# Redesigning an antibody against KaiB

The target is the bacterial circadian clock protein KaiB: MSRYRFTLFVAGDTARSQRAYASLRRICRERLGDEFEIELVDVVSEPEKAEAHRILTTPTVLKEHPEPRRRITGDLSDATRVMAALGMEPGWPDLLHPA

The starting antibody Fv, with its heavy (H:) and light (L:) chains each numbered sequentially: VH: EVQLVQSGAEVKKPGASVKVSCKASGYRIGKHPYYWVRQAPGQGLEWIGEILFLVNYRNFNEKFKSRATLTVDTSTSTAYLELSSLRSEDTAVYYCAREGTNDYWGQGTLVTVSS VL: DIQMTQSPSSLSASVGDRVTITCKASQNVGIAVAWFQQKPGKAPKGLIYSASRLHSGVPSRFSGSGSGTDFTLTISSLQPEDFATYYCQQKLGSPKTFGQGTKVEIK

Every structure and effect on binding here is computed, not measured.

## Arg at H:100, Leu at L:91

Arginine in place of H:Gly100, with leucine in place of L:Lys91, seems not to matter for predicted binding. The arginine gains a salt bridge to KaiB's Glu37, while the leucine gives up one to Asp34 (target residues carry no prefix). The effects may cancel. The starting design remains the reference, the best design so far.

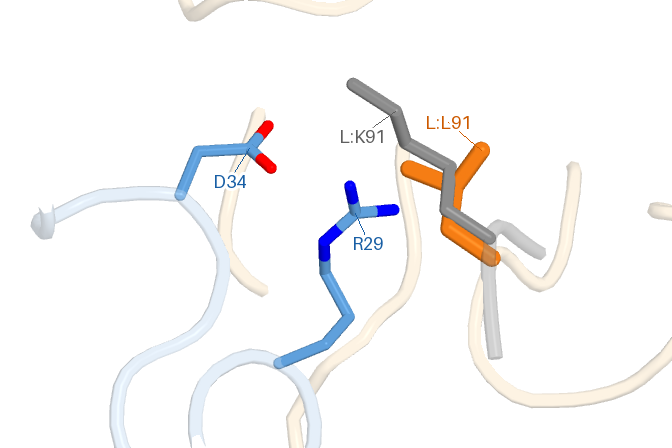
Leucine in place of L:Lys91 near Arg29 and Asp34, with the old side chain gray, the new one orange and target residues blue. Only one of the repeated predictions is pictured each time, with dashes for its possible hydrogen bonds; the description keeps to bonds found in a majority of the models.

## Gln at H:50, Tyr at H:52

For glutamine in place of H:Glu50 and tyrosine in place of H:Leu52, the prediction is a large loss of affinity. The glutamate pairs with Arg25, and the leucine rests against Tyr21 and Leu40. Lost charge or crowding could be responsible, but the mutant cannot be placed reliably.

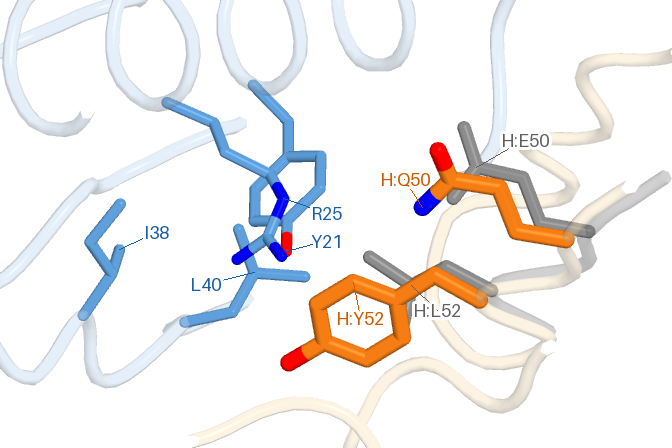
The substitutions to H:Gln50 and H:Tyr52, with Tyr21, Arg25, Ile38 and Leu40.

## Phe at L:27, Asp at L:31

With phenylalanine in place of L:Gln27 and aspartate in place of L:Ile31, predicted affinity drops sharply. In the reference, L:Gln27 makes no consistent contact, whereas L:Ile31 lies against Leu32 and Gly33. A charge probably suits that nonpolar spot poorly, though the mutant's own contacts are uncertain.

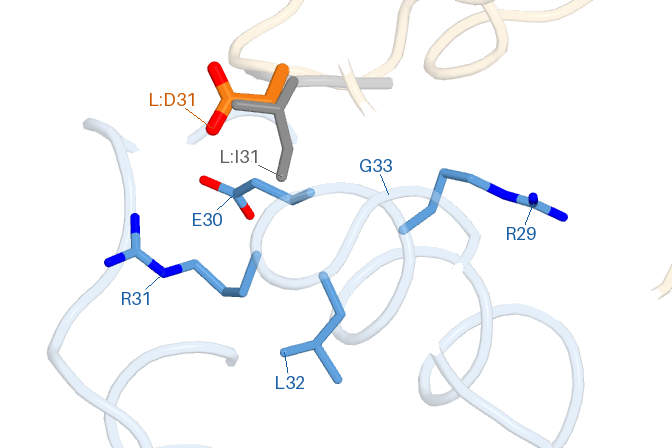
Aspartate in place of L:Ile31, overlaid on the reference pose beside Leu32 and Gly33.

## Asp at H:100, Lys at L:28, Glu at L:92, Leu at L:96

If aspartate replaces H:Gly100, lysine L:Asn28, glutamate L:Leu92 and leucine L:Lys96, binding is expected to suffer badly. No dependable complex emerges. One suspect is the loss of L:Leu92, which nestles against Arg26, Arg29 and Glu30.

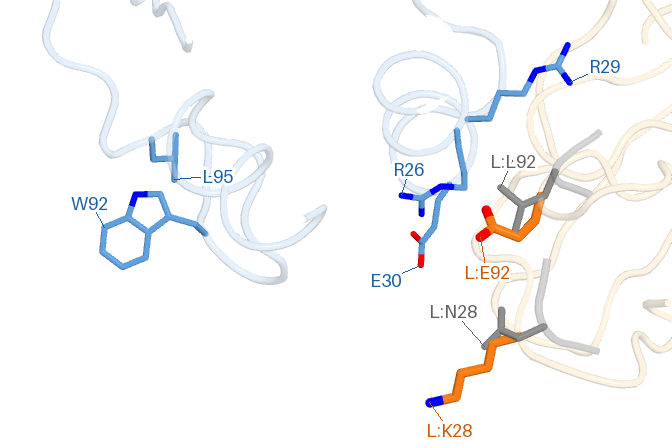
The substitutions to L:Glu92 and L:Lys28, with target residues including Arg26, Arg29 and Glu30.

## Arg at H:50, Pro at H:52, Trp at H:57, Phe at L:92

Arginine in place of H:Glu50, proline in place of H:Leu52, tryptophan in place of H:Tyr57 and phenylalanine in place of L:Leu92 seem to hurt predicted binding severely. All four alter contact residues, and the pose is unresolved. Arginine would plausibly repel Arg25, the glutamate's former partner.

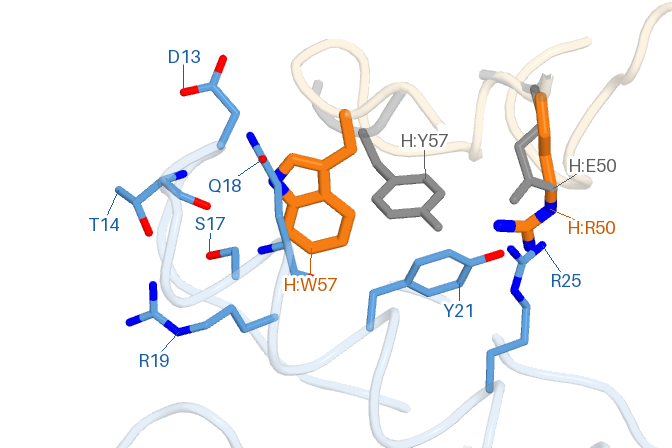
The substitutions to H:Trp57 and H:Arg50, overlaid on the reference pose near Gln18, Tyr21 and Arg25.

## Asn at L:50, Tyr at L:92

For asparagine in place of L:Ser50 and tyrosine in place of L:Leu92, the predicted outcome is a steep loss of affinity. The small serine hydrogen-bonds to the backbone of Leu32 and Asp34. Larger side chains may not fit at either position, although there is no trustworthy pose to check.

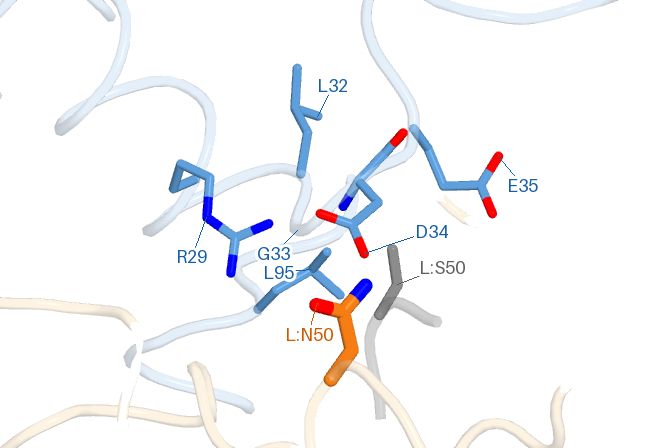
Asparagine in place of L:Ser50, near Leu32, Gly33, Asp34 and Glu35.

## Arg at H:30

With arginine in place of H:Gly30, predicted affinity goes up. Neither residue holds a steady contact with KaiB, so the contacts do not explain the gain. This mutant becomes the reference.

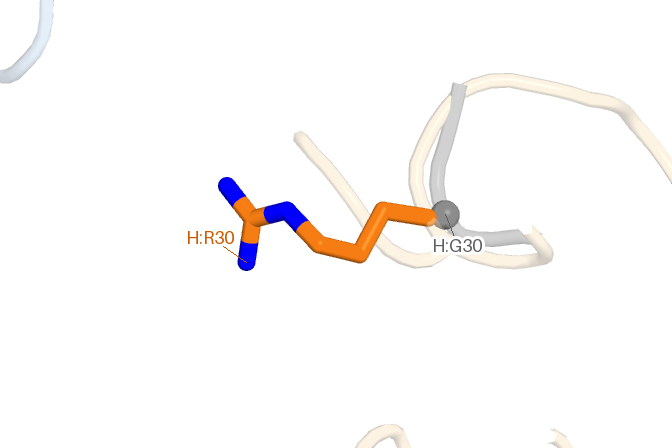
Arginine in place of H:Gly30, with no target residue close enough to draw.

## Val at H:33, Lys at L:53

If valine replaces H:Pro33 and lysine replaces L:Arg53, the computed verdict is essentially no change. Valine, like proline, only grazes Tyr21 and Arg25. Lysine loses the arginine's salt bridge to Glu35, perhaps offset by a new contact between H:Val55 and Leu40. Neither substitution is kept.

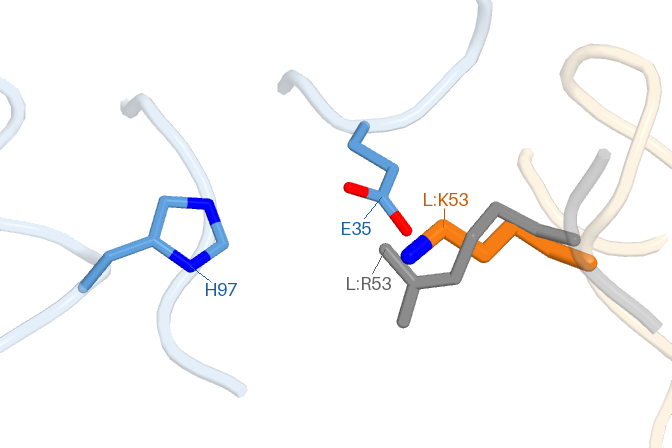
Lysine in place of L:Arg53, with Glu35 and His97.

## Tyr at L:30

Tyrosine in place of L:Gly30 seems to help predicted binding. Glycine hardly reaches Glu30, while tyrosine lies against it, and the added contact surface probably accounts for the gain. L:Lys91 also picks up a backbone hydrogen bond to Arg29. The tyrosine joins the reference.

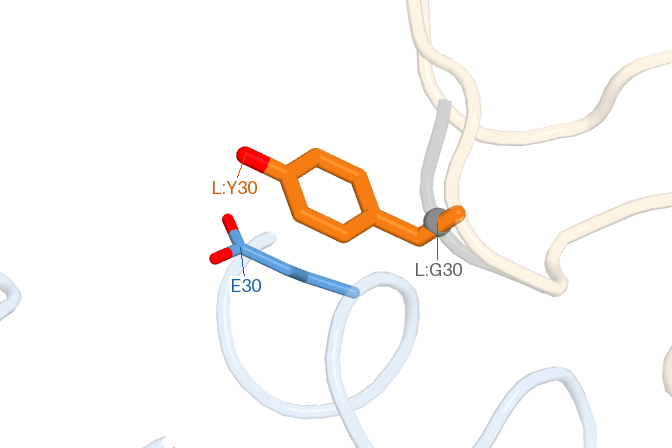
Tyrosine in place of L:Gly30, beside Glu30.

## Lys at L:30, Arg at L:31, Glu at L:55, Arg at L:91

For lysine in place of L:Tyr30, glutamate in place of L:His55 and arginine in place of both L:Ile31 and L:Lys91, the prediction is much lower affinity. L:Lys30 only brushes Glu30, and L:Arg31 leaves Leu32 and Gly33 for His97. L:Arg91 keeps the Asp34 bridge and L:Glu55 makes no steady contact, so lost packing is the likelier cause.

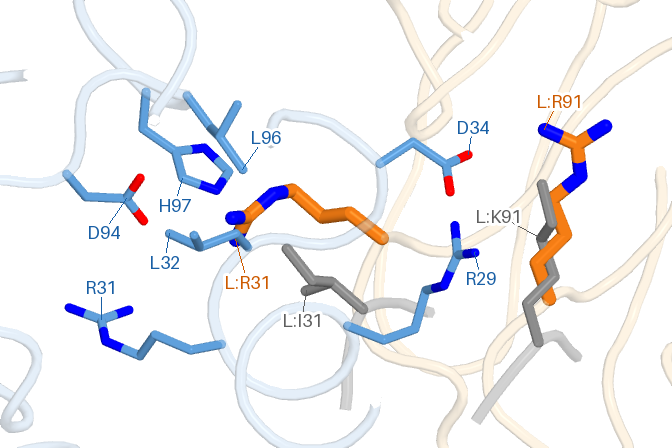
Arginines in place of L:Ile31 and L:Lys91, with Arg29, Leu32, Asp34 and His97.

## Ile at H:101

With isoleucine in place of H:Thr101, predicted affinity holds steady. Lacking a hydroxyl, isoleucine gives up hydrogen bonds to Arg3 and the Asp34 backbone and leans on Glu35 instead. The trade appears even, and the reference stands.

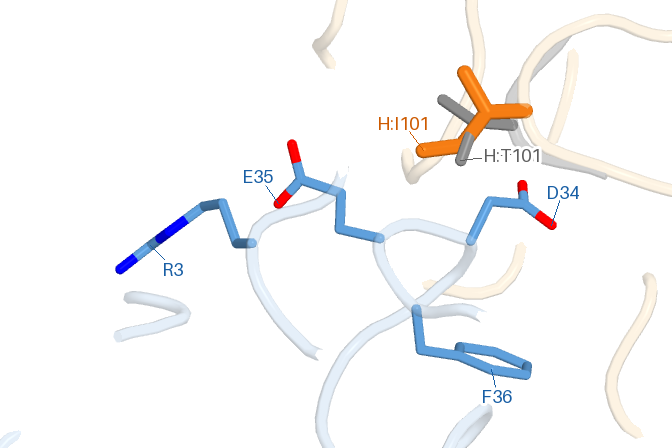
Isoleucine in place of H:Thr101, among Arg3, Asp34, Glu35 and Phe36.

## Lys at H:55, Tyr at H:56, His at L:92, Asp at L:96

If lysine replaces H:Val55, tyrosine H:Asn56, histidine L:Leu92 and aspartate L:Lys96, the modelled verdict is severe impairment. The antibody shifts, losing both backbone hydrogen bonds to Gln18 and the leucine's packing against Arg26 and Arg29. A new salt bridge from L:Asp96 to Arg29 apparently cannot compensate.

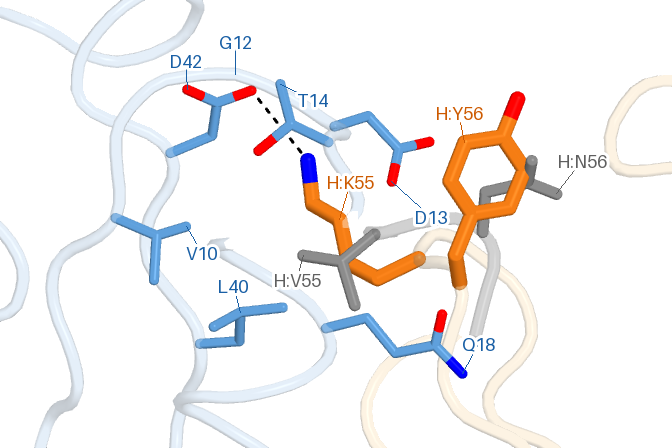
The substitutions to H:Lys55 and H:Tyr56, with Asp13, Gln18 and Leu40.

## Arg at L:30

Arginine in place of L:Tyr30 seems to hurt predicted binding. It still touches Glu30 and even adds a salt bridge, while H:Lys31 loses one to Glu39. A ring may serve better here than a charge, since an ion pair must repay the cost of shedding water.

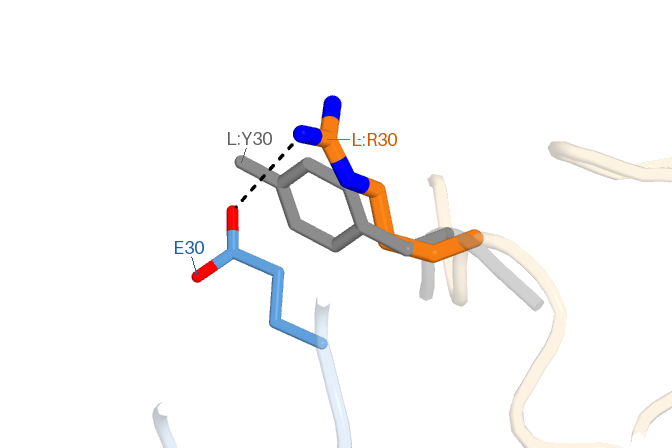
Arginine in place of L:Tyr30, beside Glu30.

## Gly at H:56, Tyr at L:96

For glycine in place of H:Asn56 and tyrosine in place of L:Lys96, the predicted outcome is a gain of affinity. Lysine puts a positive charge near Arg25, whereas tyrosine hydrogen-bonds to Arg25 and Arg29. Glycine loses contact with Asp13 but keeps the backbone bond to Gln18. Reduced repulsion is a plausible explanation, though neither substitution is tested alone. Both enter the reference.

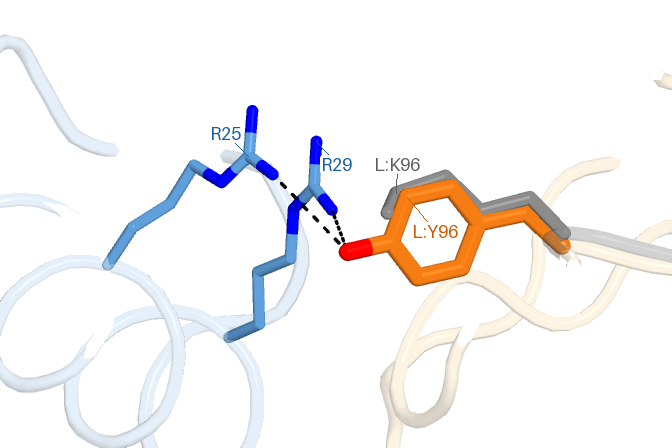
Tyrosine in place of L:Lys96, with Arg25 and Arg29.

## Arg at L:91

With arginine in place of L:Lys91, computed affinity stays about level. Arginine reproduces the lysine's contacts with Arg29 and its salt bridge to Asp34, suggesting that either positive residue serves. The reference is unchanged.

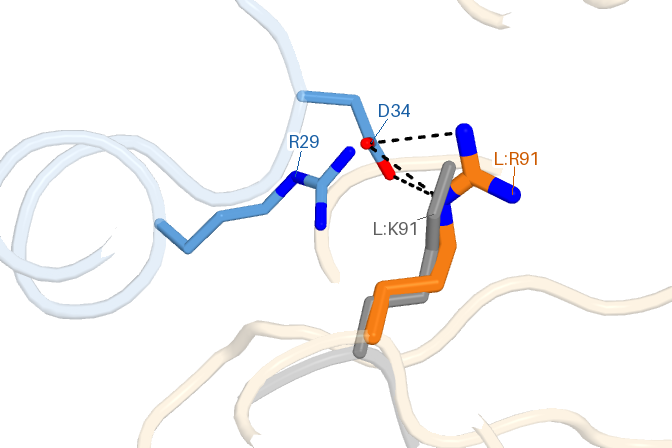
Arginine in place of L:Lys91, with Arg29 and Asp34.

## Lys at H:53, Leu at H:57, Ile at H:101, Arg at L:91

If lysine replaces H:Phe53, leucine H:Tyr57, isoleucine H:Thr101 and arginine L:Lys91, binding is expected to improve. H:Lys53 just reaches Asp13, H:Leu57 retains Gln18 and Tyr21 but releases Ala22, and H:Ile101 adds packing against Arg3. Elsewhere, H:Glu99 regains a salt bridge to Arg25.

The isoleucine and arginine each look neutral alone, so the gain may come from the other two or from the combination. All four are carried forward.

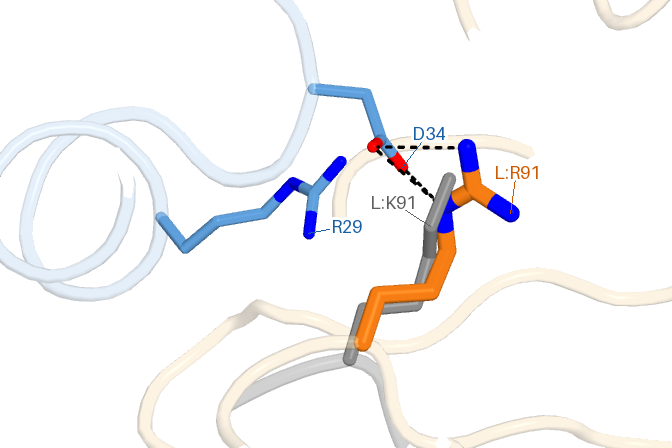
Arginine in place of L:Lys91 in the combined mutant, with Arg29 and Asp34.

## Trp at H:101

Tryptophan in place of H:Ile101 seems to make little difference to predicted binding. It keeps the contact with Arg3 but loses Glu35, so extra bulk apparently buys nothing. Isoleucine stays.

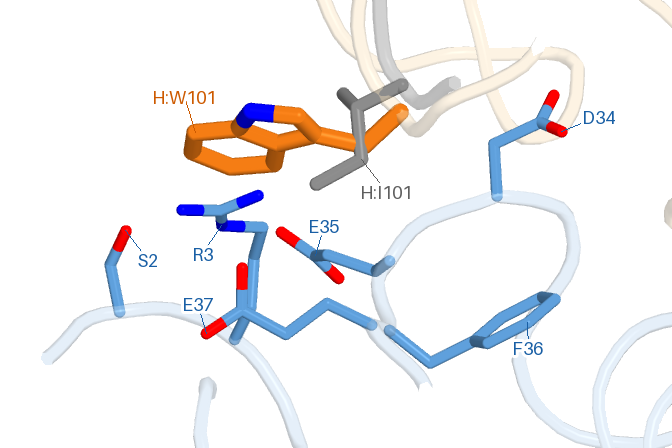
Tryptophan in place of H:Ile101, near Arg3, Glu35 and Glu37.

## What KaiB wants from a binder

The best design, predicted to bind far better than the start, is: VH: EVQLVQSGAEVKKPGASVKVSCKASGYRIRKHPYYWVRQAPGQGLEWIGEILKLVGLRNFNEKFKSRATLTVDTSTSTAYLELSSLRSEDTAVYYCAREGINDYWGQGTLVTVSS VL: DIQMTQSPSSLSASVGDRVTITCKASQNVYIAVAWFQQKPGKAPKGLIYSASRLHSGVPSRFSGSGSGTDFTLTISSLQPEDFATYYCQQRLGSPYTFGQGTKVEIK

It carries H:Arg30, H:Lys53, H:Gly56, H:Leu57, H:Ile101, L:Tyr30, L:Arg91 and L:Tyr96, and its interface is modelled with confidence.

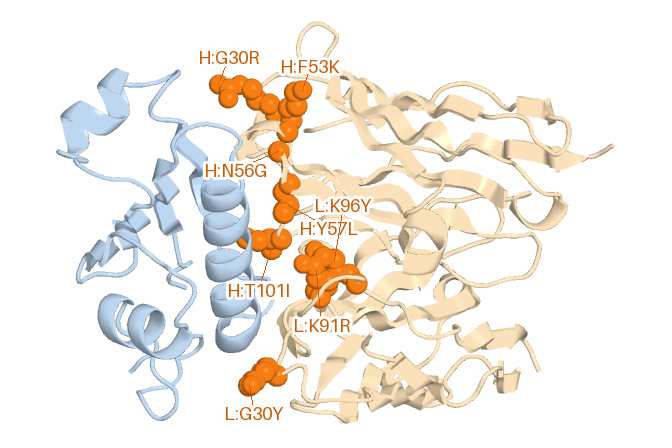
The final complex, with KaiB pale blue, the antibody pale orange and substituted side chains as orange spheres.

The predictions favor matching KaiB's charges locally. Acidic H:Glu50 and H:Glu99 meet the basic patch of Arg25 and Arg29, with neutral, hydrogen-bonding L:Tyr96 alongside. Positive residues at L:91, L:53 and H:31 pair with Asp34, Glu35 and Glu46, respectively.

They also favor nonpolar packing. H:Leu52, H:Leu54, H:Val55 and H:Leu57 cover the surface around Gln18, Tyr21 and Leu40. On the light chain, L:Ile31 meets Leu32, L:Leu92 lies across Arg26, Arg29 and Glu30, and tyrosine at L:30 outperforms glycine and arginine. Small, polar L:Ser50 bonds to the target backbone, while H:101 tolerates several sizes.

The predictions argue against combinations that remove the acid at H:50, put a charge at L:31 or replace H:Leu52 or L:Leu92. Every such mutant fares far worse, although none isolates a single culprit. They also caution against trading good packing for an extra salt bridge.